Minibinder design against a TOG domain-containing protein from Ascaridoidea

Target sequence: SCTRQCWKQHEKIVHEFQYISVIFERFKEKKPTLRDPLIECIDAVAATVNLDTLLDDFTASMDKPNPNIKLQACNFVYRVMKNYSQNCAPKKVIKGVAPLLIKFTSDSDAEVRDAACSALGSMMRLTGEKVMNTFIGNLQEDKVKMKKV

Starting binder: MTEFDRMARAIKALDRSINILAEEFGESDDEEDREFIRRLERQWDRLVRAFERLERRRRRRRR

All structures and binding outcomes here are computer predictions, not measurements.

Round 1. E3L and F36W alter the starting binder, the first incumbent. Its Glu3 hydrogen-bonds to target His10, and Phe36, in the second helix, packs against target Val22, Ile23, Arg26 and Leu38. The variant is predicted to perform worse than the incumbent. Leu3 trades the hydrogen bond for packing on target Cys6 and His10, while Trp36 bonds to the Val22 backbone but loses Ile23. Binder Glu24 and Leu40 also lose contacts, so the larger ring may disturb the fit, though either substitution could be responsible.

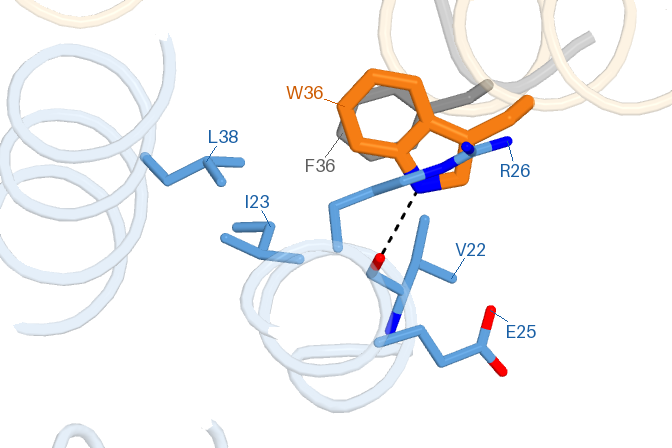
F36W is shown with target Val22, Ile23, Arg26 and Leu38, with the old side chain in gray, the new one in orange and target residues in blue. Throughout, dashed lines are the polar contacts of just the one model drawn; the text goes by what most predictions agree on, which may be fewer bonds.

Round 2. E3W and A10S change the first helix, where Glu3 bonds to target His10 and Ala10 grazes target Ala44, Ala47 and Thr48. With this pair, the predicted affinity falls. The variant cannot be placed reliably on the target, so its contacts offer no explanation. A bulky ring at the helix tip or a hydroxyl facing a largely nonpolar patch could each be unwelcome.

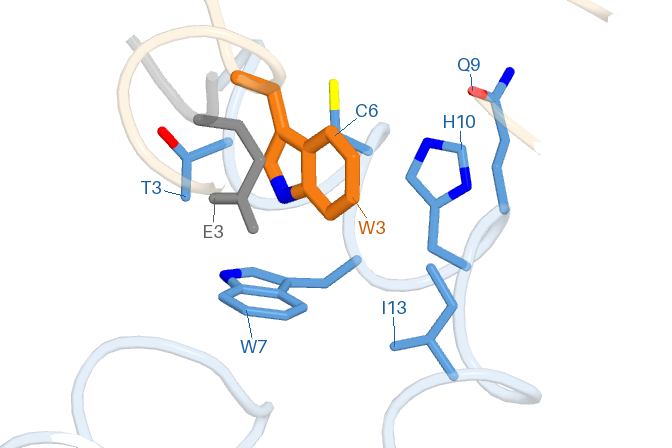
E3W is shown near target Cys6, Trp7, His10 and Ile13.

Round 3. R16Y and R57A remove two binder arginines. Arg16 forms a salt bridge with target Glu40, while Arg57, late in the second helix, has no lasting contact. The pair is predicted to be strongly unfavorable for binding, and no dependable pose emerges. Tyrosine cannot replace the charge that pairs with Glu40, which is a plausible cause, but R57A may contribute too.

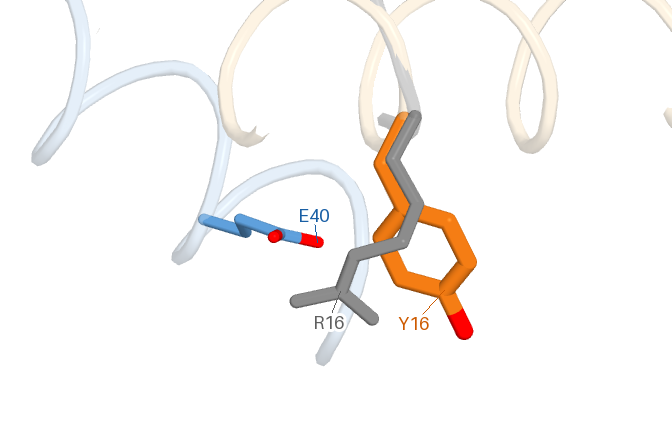
R16Y is shown with target Glu40, with the variant overlaid on the earlier design's pose.

Round 4. R16M alone changes the binder arginine that pairs with target Glu40. Predicted binding strength is lower than for the incumbent, and the variant's placement is uncertain. Methionine keeps a long, flexible side chain but has no charge, which suggests that reach alone is not enough here.

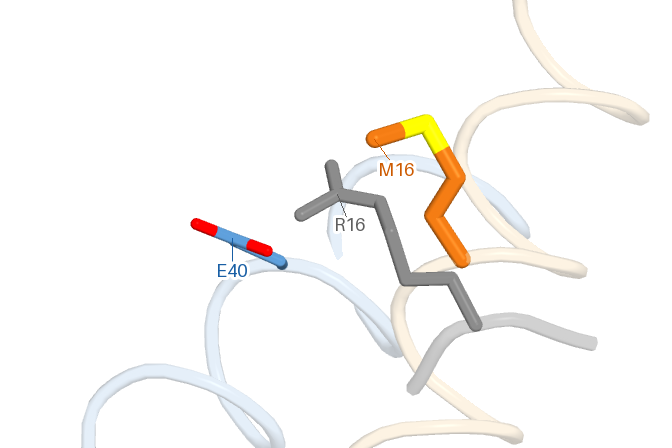
R16M is shown beside target Glu40.

Round 5. L14Y and D33N touch both binder helices. Leu14 packs on target Cys41 and Ala44, and Asp33 forms a salt bridge with target Arg26 while lying near the like-charged target Glu29. The variant is predicted to perform far worse than the incumbent. It has no reliable pose. Tyrosine may be too large for the leucine's site, and asparagine gives up the attraction to Arg26 even as it relieves any repulsion, but the two effects cannot be separated.

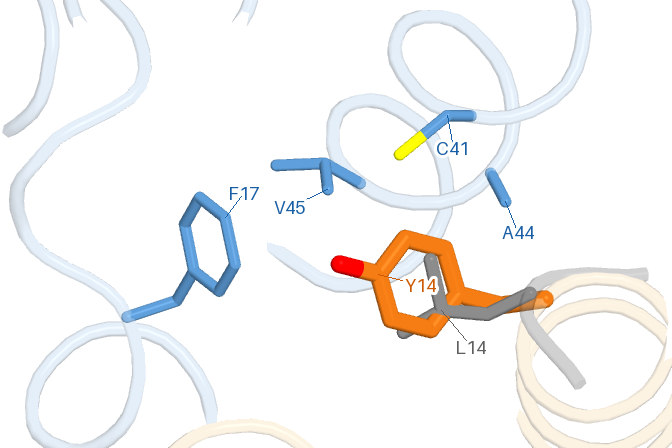
L14Y is shown with target Phe17, Cys41, Ala44 and Val45, with the variant overlaid on the earlier design's pose.

Round 6. R16Y is tried by itself, at the binder position that bridges to target Glu40. With it, the computed affinity falls. Tyr16 finds no steady partner, binder Met7 leaves target Ile13, and a new salt bridge from binder Arg46 to target Glu16 does not make up the loss. As with methionine, the missing charge is the likely reason. The drop is smaller than in round 3, hinting that R57A added to that loss.

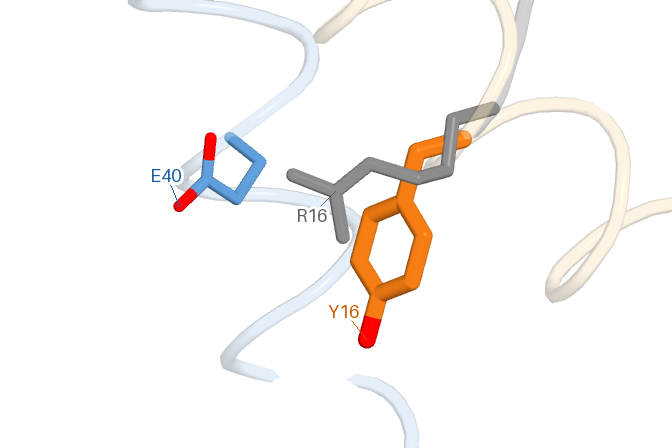
R16Y is shown beside target Glu40.

Round 7. F25L and L40V shrink two hydrophobic binder residues. Phe25 rests on target Leu34, and Leu40 on target Ile23 and Cys41. The pair is predicted to be highly unfavorable for binding, and the complex has no trustworthy arrangement. Smaller side chains probably leave gaps against this nonpolar surface, and valine also suits a helix less well than leucine. Neither substitution can be blamed alone.

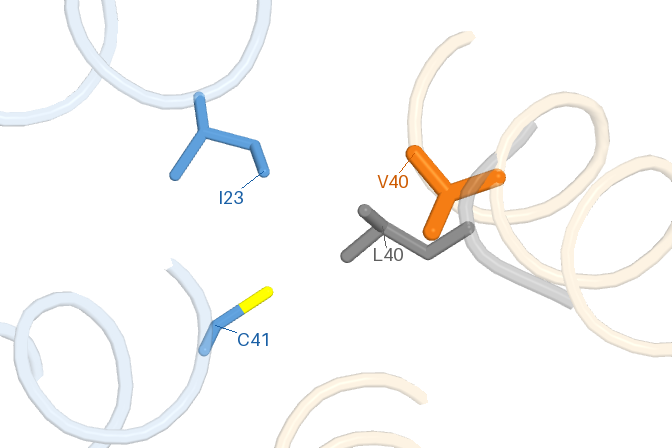
L40V is shown with target Ile23 and Cys41, with the variant overlaid on the earlier design's pose.

Round 8. E24K reverses a charge late in the binder's first helix. Glu24 forms a salt bridge with target Lys31, hydrogen-bonds to target Thr33 and packs on target Leu34. Modelled binding strength is far lower than for the incumbent. No convincing pose is found, but a lysine here would face Lys31, probably turning attraction into repulsion.

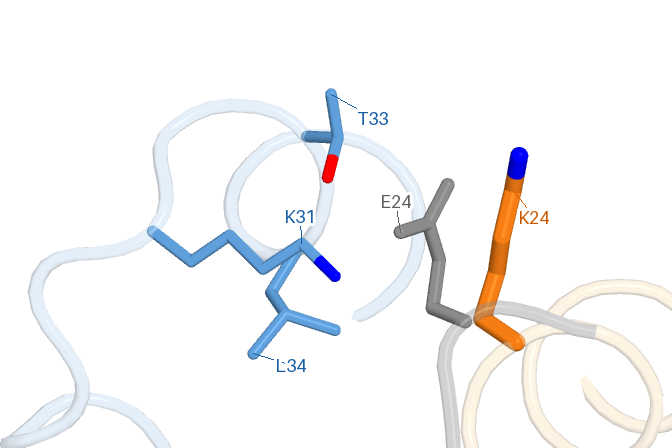
E24K is shown with target Lys31, Thr33 and Leu34, with the variant overlaid on the earlier design's pose.

Round 9. E32G and A50R lie in the binder's second helix. Glu32 hydrogen-bonds through its backbone to target Arg26, and Ala50 has no consistent contact. The variant is predicted to perform better and becomes the incumbent. Gly32 keeps the backbone bond, which needs no side chain, and Arg50 reaches the backbone of target Thr48. The pose shifts, taking binder Met7 off target Ile13 and binder Leu14 off target Ala44. The new hydrogen bond may explain the gain, although removing an acid near target Glu29 could also help.

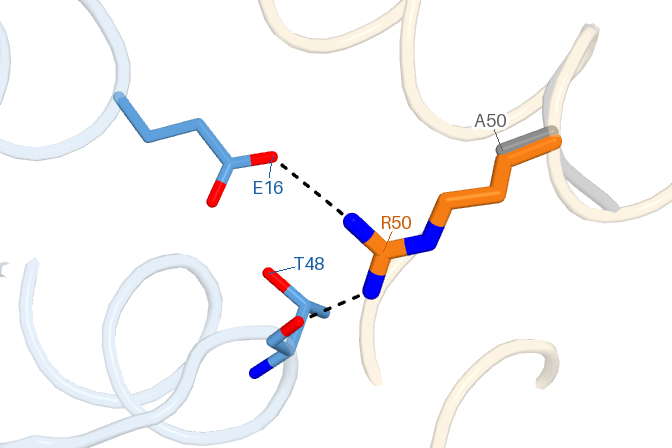
A50R is shown with target Glu16 and Thr48, with the old binder overlaid on the new pose.

Round 10. M7L and R46H come next. In the incumbent, Met7 has no stable contact and Arg46 forms a salt bridge with target Glu16. With the pair, the predicted affinity rises, and both are carried forward. Leu7 packs on target Thr48, His46 only brushes Glu16, and binder Ser17 loses target Cys41. The leucine's packing is a plausible source of the gain, though it is not isolated, and the bridge to Glu16 appears dispensable.

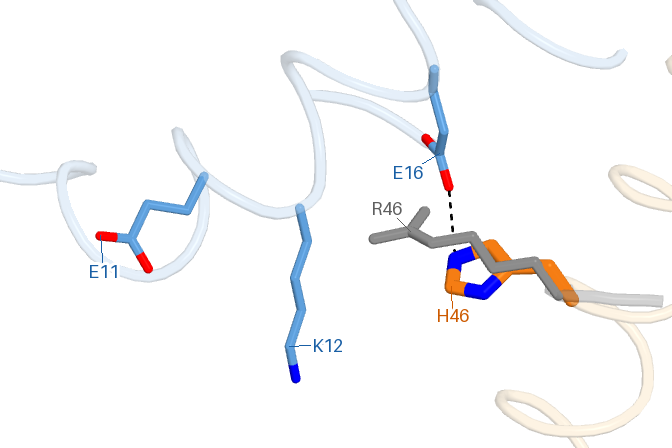
R46H is shown near target Glu11, Lys12 and Glu16.

Round 11. R16Y is combined with R39I. Binder Arg16 still pairs with target Glu40, and binder Arg39 now lies against target Tyr19. The combination is predicted to be unfavorable for binding. Ile39 keeps the packing on Tyr19, but Tyr16 again has no steady partner and binder Ala13 loses its contact with Glu40. The lost salt bridge could account for this, as in round 6, leaving the effect of R39I unclear.

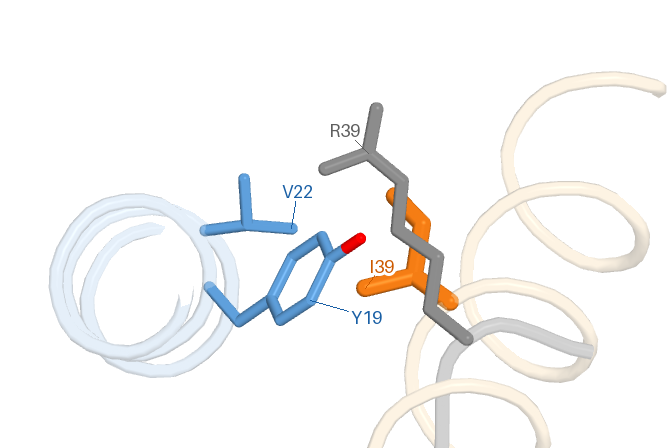
R39I is shown with target Tyr19 and Val22.

Round 12. R42E reverses the charge of a second-helix binder residue that only skims target Tyr19. Predicted binding strength is about level with the incumbent, which stays. Glu42 gains a hydrogen bond to Tyr19. Such a bond at the rim of an interface competes with water, which may be why it adds little.

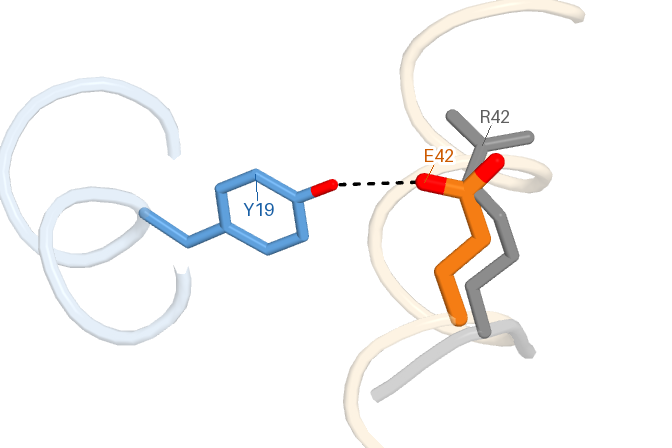
R42E is shown beside target Tyr19.

Round 13. A13Y and R50E replace binder Ala13, which packs on target Glu40, and binder Arg50, which bonds to the target Thr48 backbone. The variant is predicted to perform far worse than the incumbent. The pose moves: Tyr13 makes only glancing contact with target Glu40 and Ala44, and Glu50 rests on target Ile13. Binder Ser17 changes partners, binder Gln43 gains target Phe17, and binder Leu14 leaves target Cys41. Tyrosine may crowd a close approach, and glutamate cannot donate arginine's hydrogen bond, so either could be at fault.

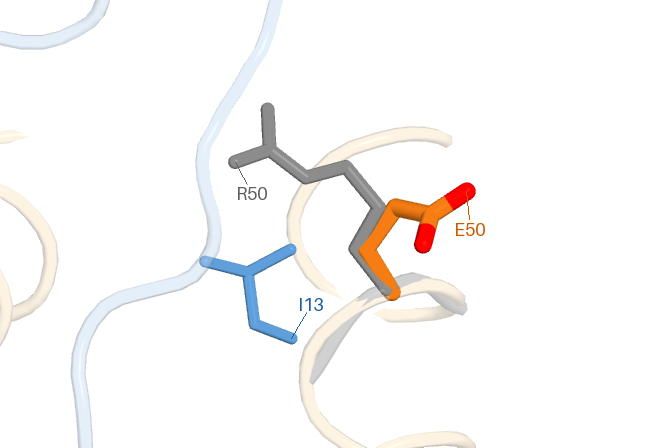
R50E is shown with target Ile13, with the old binder overlaid on the new pose.

Round 14. S17A and V48F change binder Ser17, which packs on target Pro37 and Glu40, and binder Val48, which has no regular target contact. With them, the expected affinity rises, giving a new incumbent. Ala17 lightly touches target Pro37 and Cys41, and Phe48 still has no steady partner. In the shifted pose, binder Arg6 bonds to the target Ala47 backbone and binder Ala10 packs on target Val45, while binder Leu21 and Leu40 lose some packing. Alanine's preference for helices and nonpolar surroundings may help, but the contacts do not settle which substitution matters.

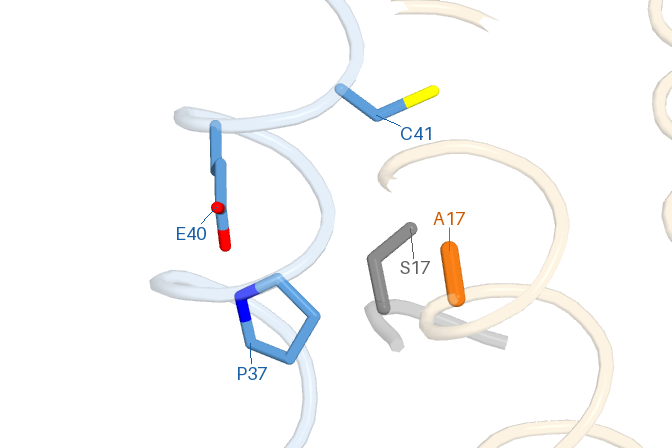
S17A is shown with target Pro37, Glu40 and Cys41.

Round 15. L21W enlarges a first-helix binder residue that now packs only on target Leu34. The substitution is predicted to be favorable for binding and is kept. Trp21 spreads across target Arg26, Glu29, Leu34 and Leu38 and hydrogen-bonds to the Leu34 backbone. Its broad ring probably fills space that leucine left open, while the ring NH supplies a polar anchor. Binder Ala17 settles on target Pro37, and binder Arg9 takes over the salt bridge to target Glu40 from Arg16.

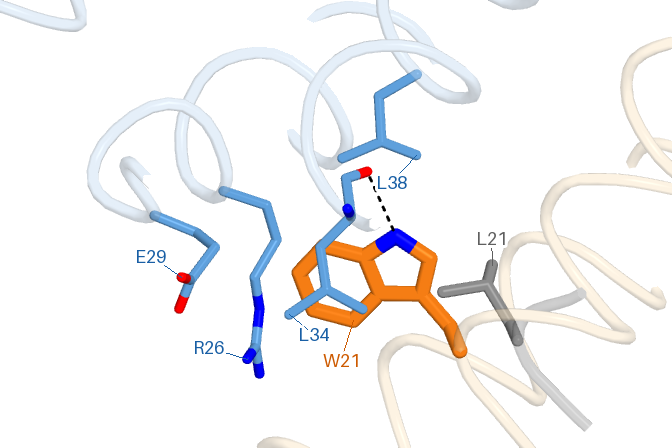
L21W is shown with target Arg26, Glu29, Leu34 and Leu38.

Round 16. R9Q neutralizes binder Arg9, which pairs with target Glu40 and packs on target Ala44. Computed binding strength is roughly level with the incumbent, so the substitution is not adopted. Gln9 makes only slight contact with Ala44, but binder Arg16 resumes its bridge to Glu40. In this design, the two arginines seem able to cover for each other.

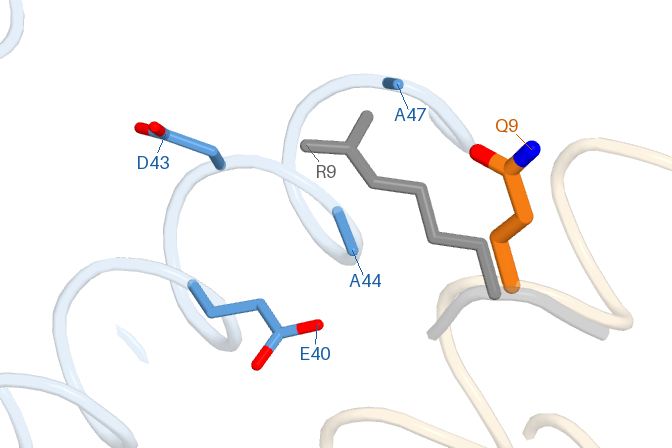
R9Q is shown near target Glu40, Asp43, Ala44 and Ala47.

The best design overall comes from round 15 and carries M7L, S17A, L21W, E32G, R46H, V48F and A50R. It has a confidently modelled interface and is predicted to bind far better than the starting binder.

Final binder: MTEFDRLARAIKALDRAINIWAEEFGESDDEGDREFIRRLERQWDHLFRRFERLERRRRRRRR

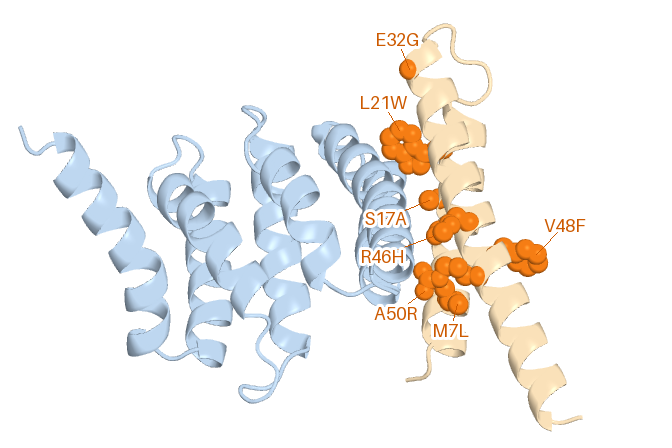
The final complex is shown with the target in pale blue, the binder in pale orange and the side chains that differ from the start as orange spheres.

The predictions favor a binder that covers the target's nonpolar helical surface closely. Tryptophan at binder position 21, the only gain traced to a single substitution, joins Phe25 and Phe36 around target Val22, Ile23, Arg26, Leu34 and Leu38. Leucines at binder positions 7, 14 and 40 meet target Thr48, Cys41 and Ile23, respectively. Small residues at binder positions 10, 13 and 17 appear to let the first helix lie close along the target from Pro37 to Val45.

Around this core, the predictions favor an arginine within reach of target Glu40, from binder position 16 or 9. The best design also keeps Asp33 opposite target Arg26 and uses Arg6 and Arg50 to bond to the target backbone at Ala47 and Thr48. Binder position 24 does better with glutamate than with lysine, while position 42 tolerates either charge.

The clearest things to avoid are leaving target Glu40 without a positive partner and placing a positive charge opposite target Lys31. On the weaker evidence of paired substitutions, the predictions also disfavor tyrosine at binder position 13 or 14, tryptophan at 36, smaller side chains at 25 and 40, and an acid at 50.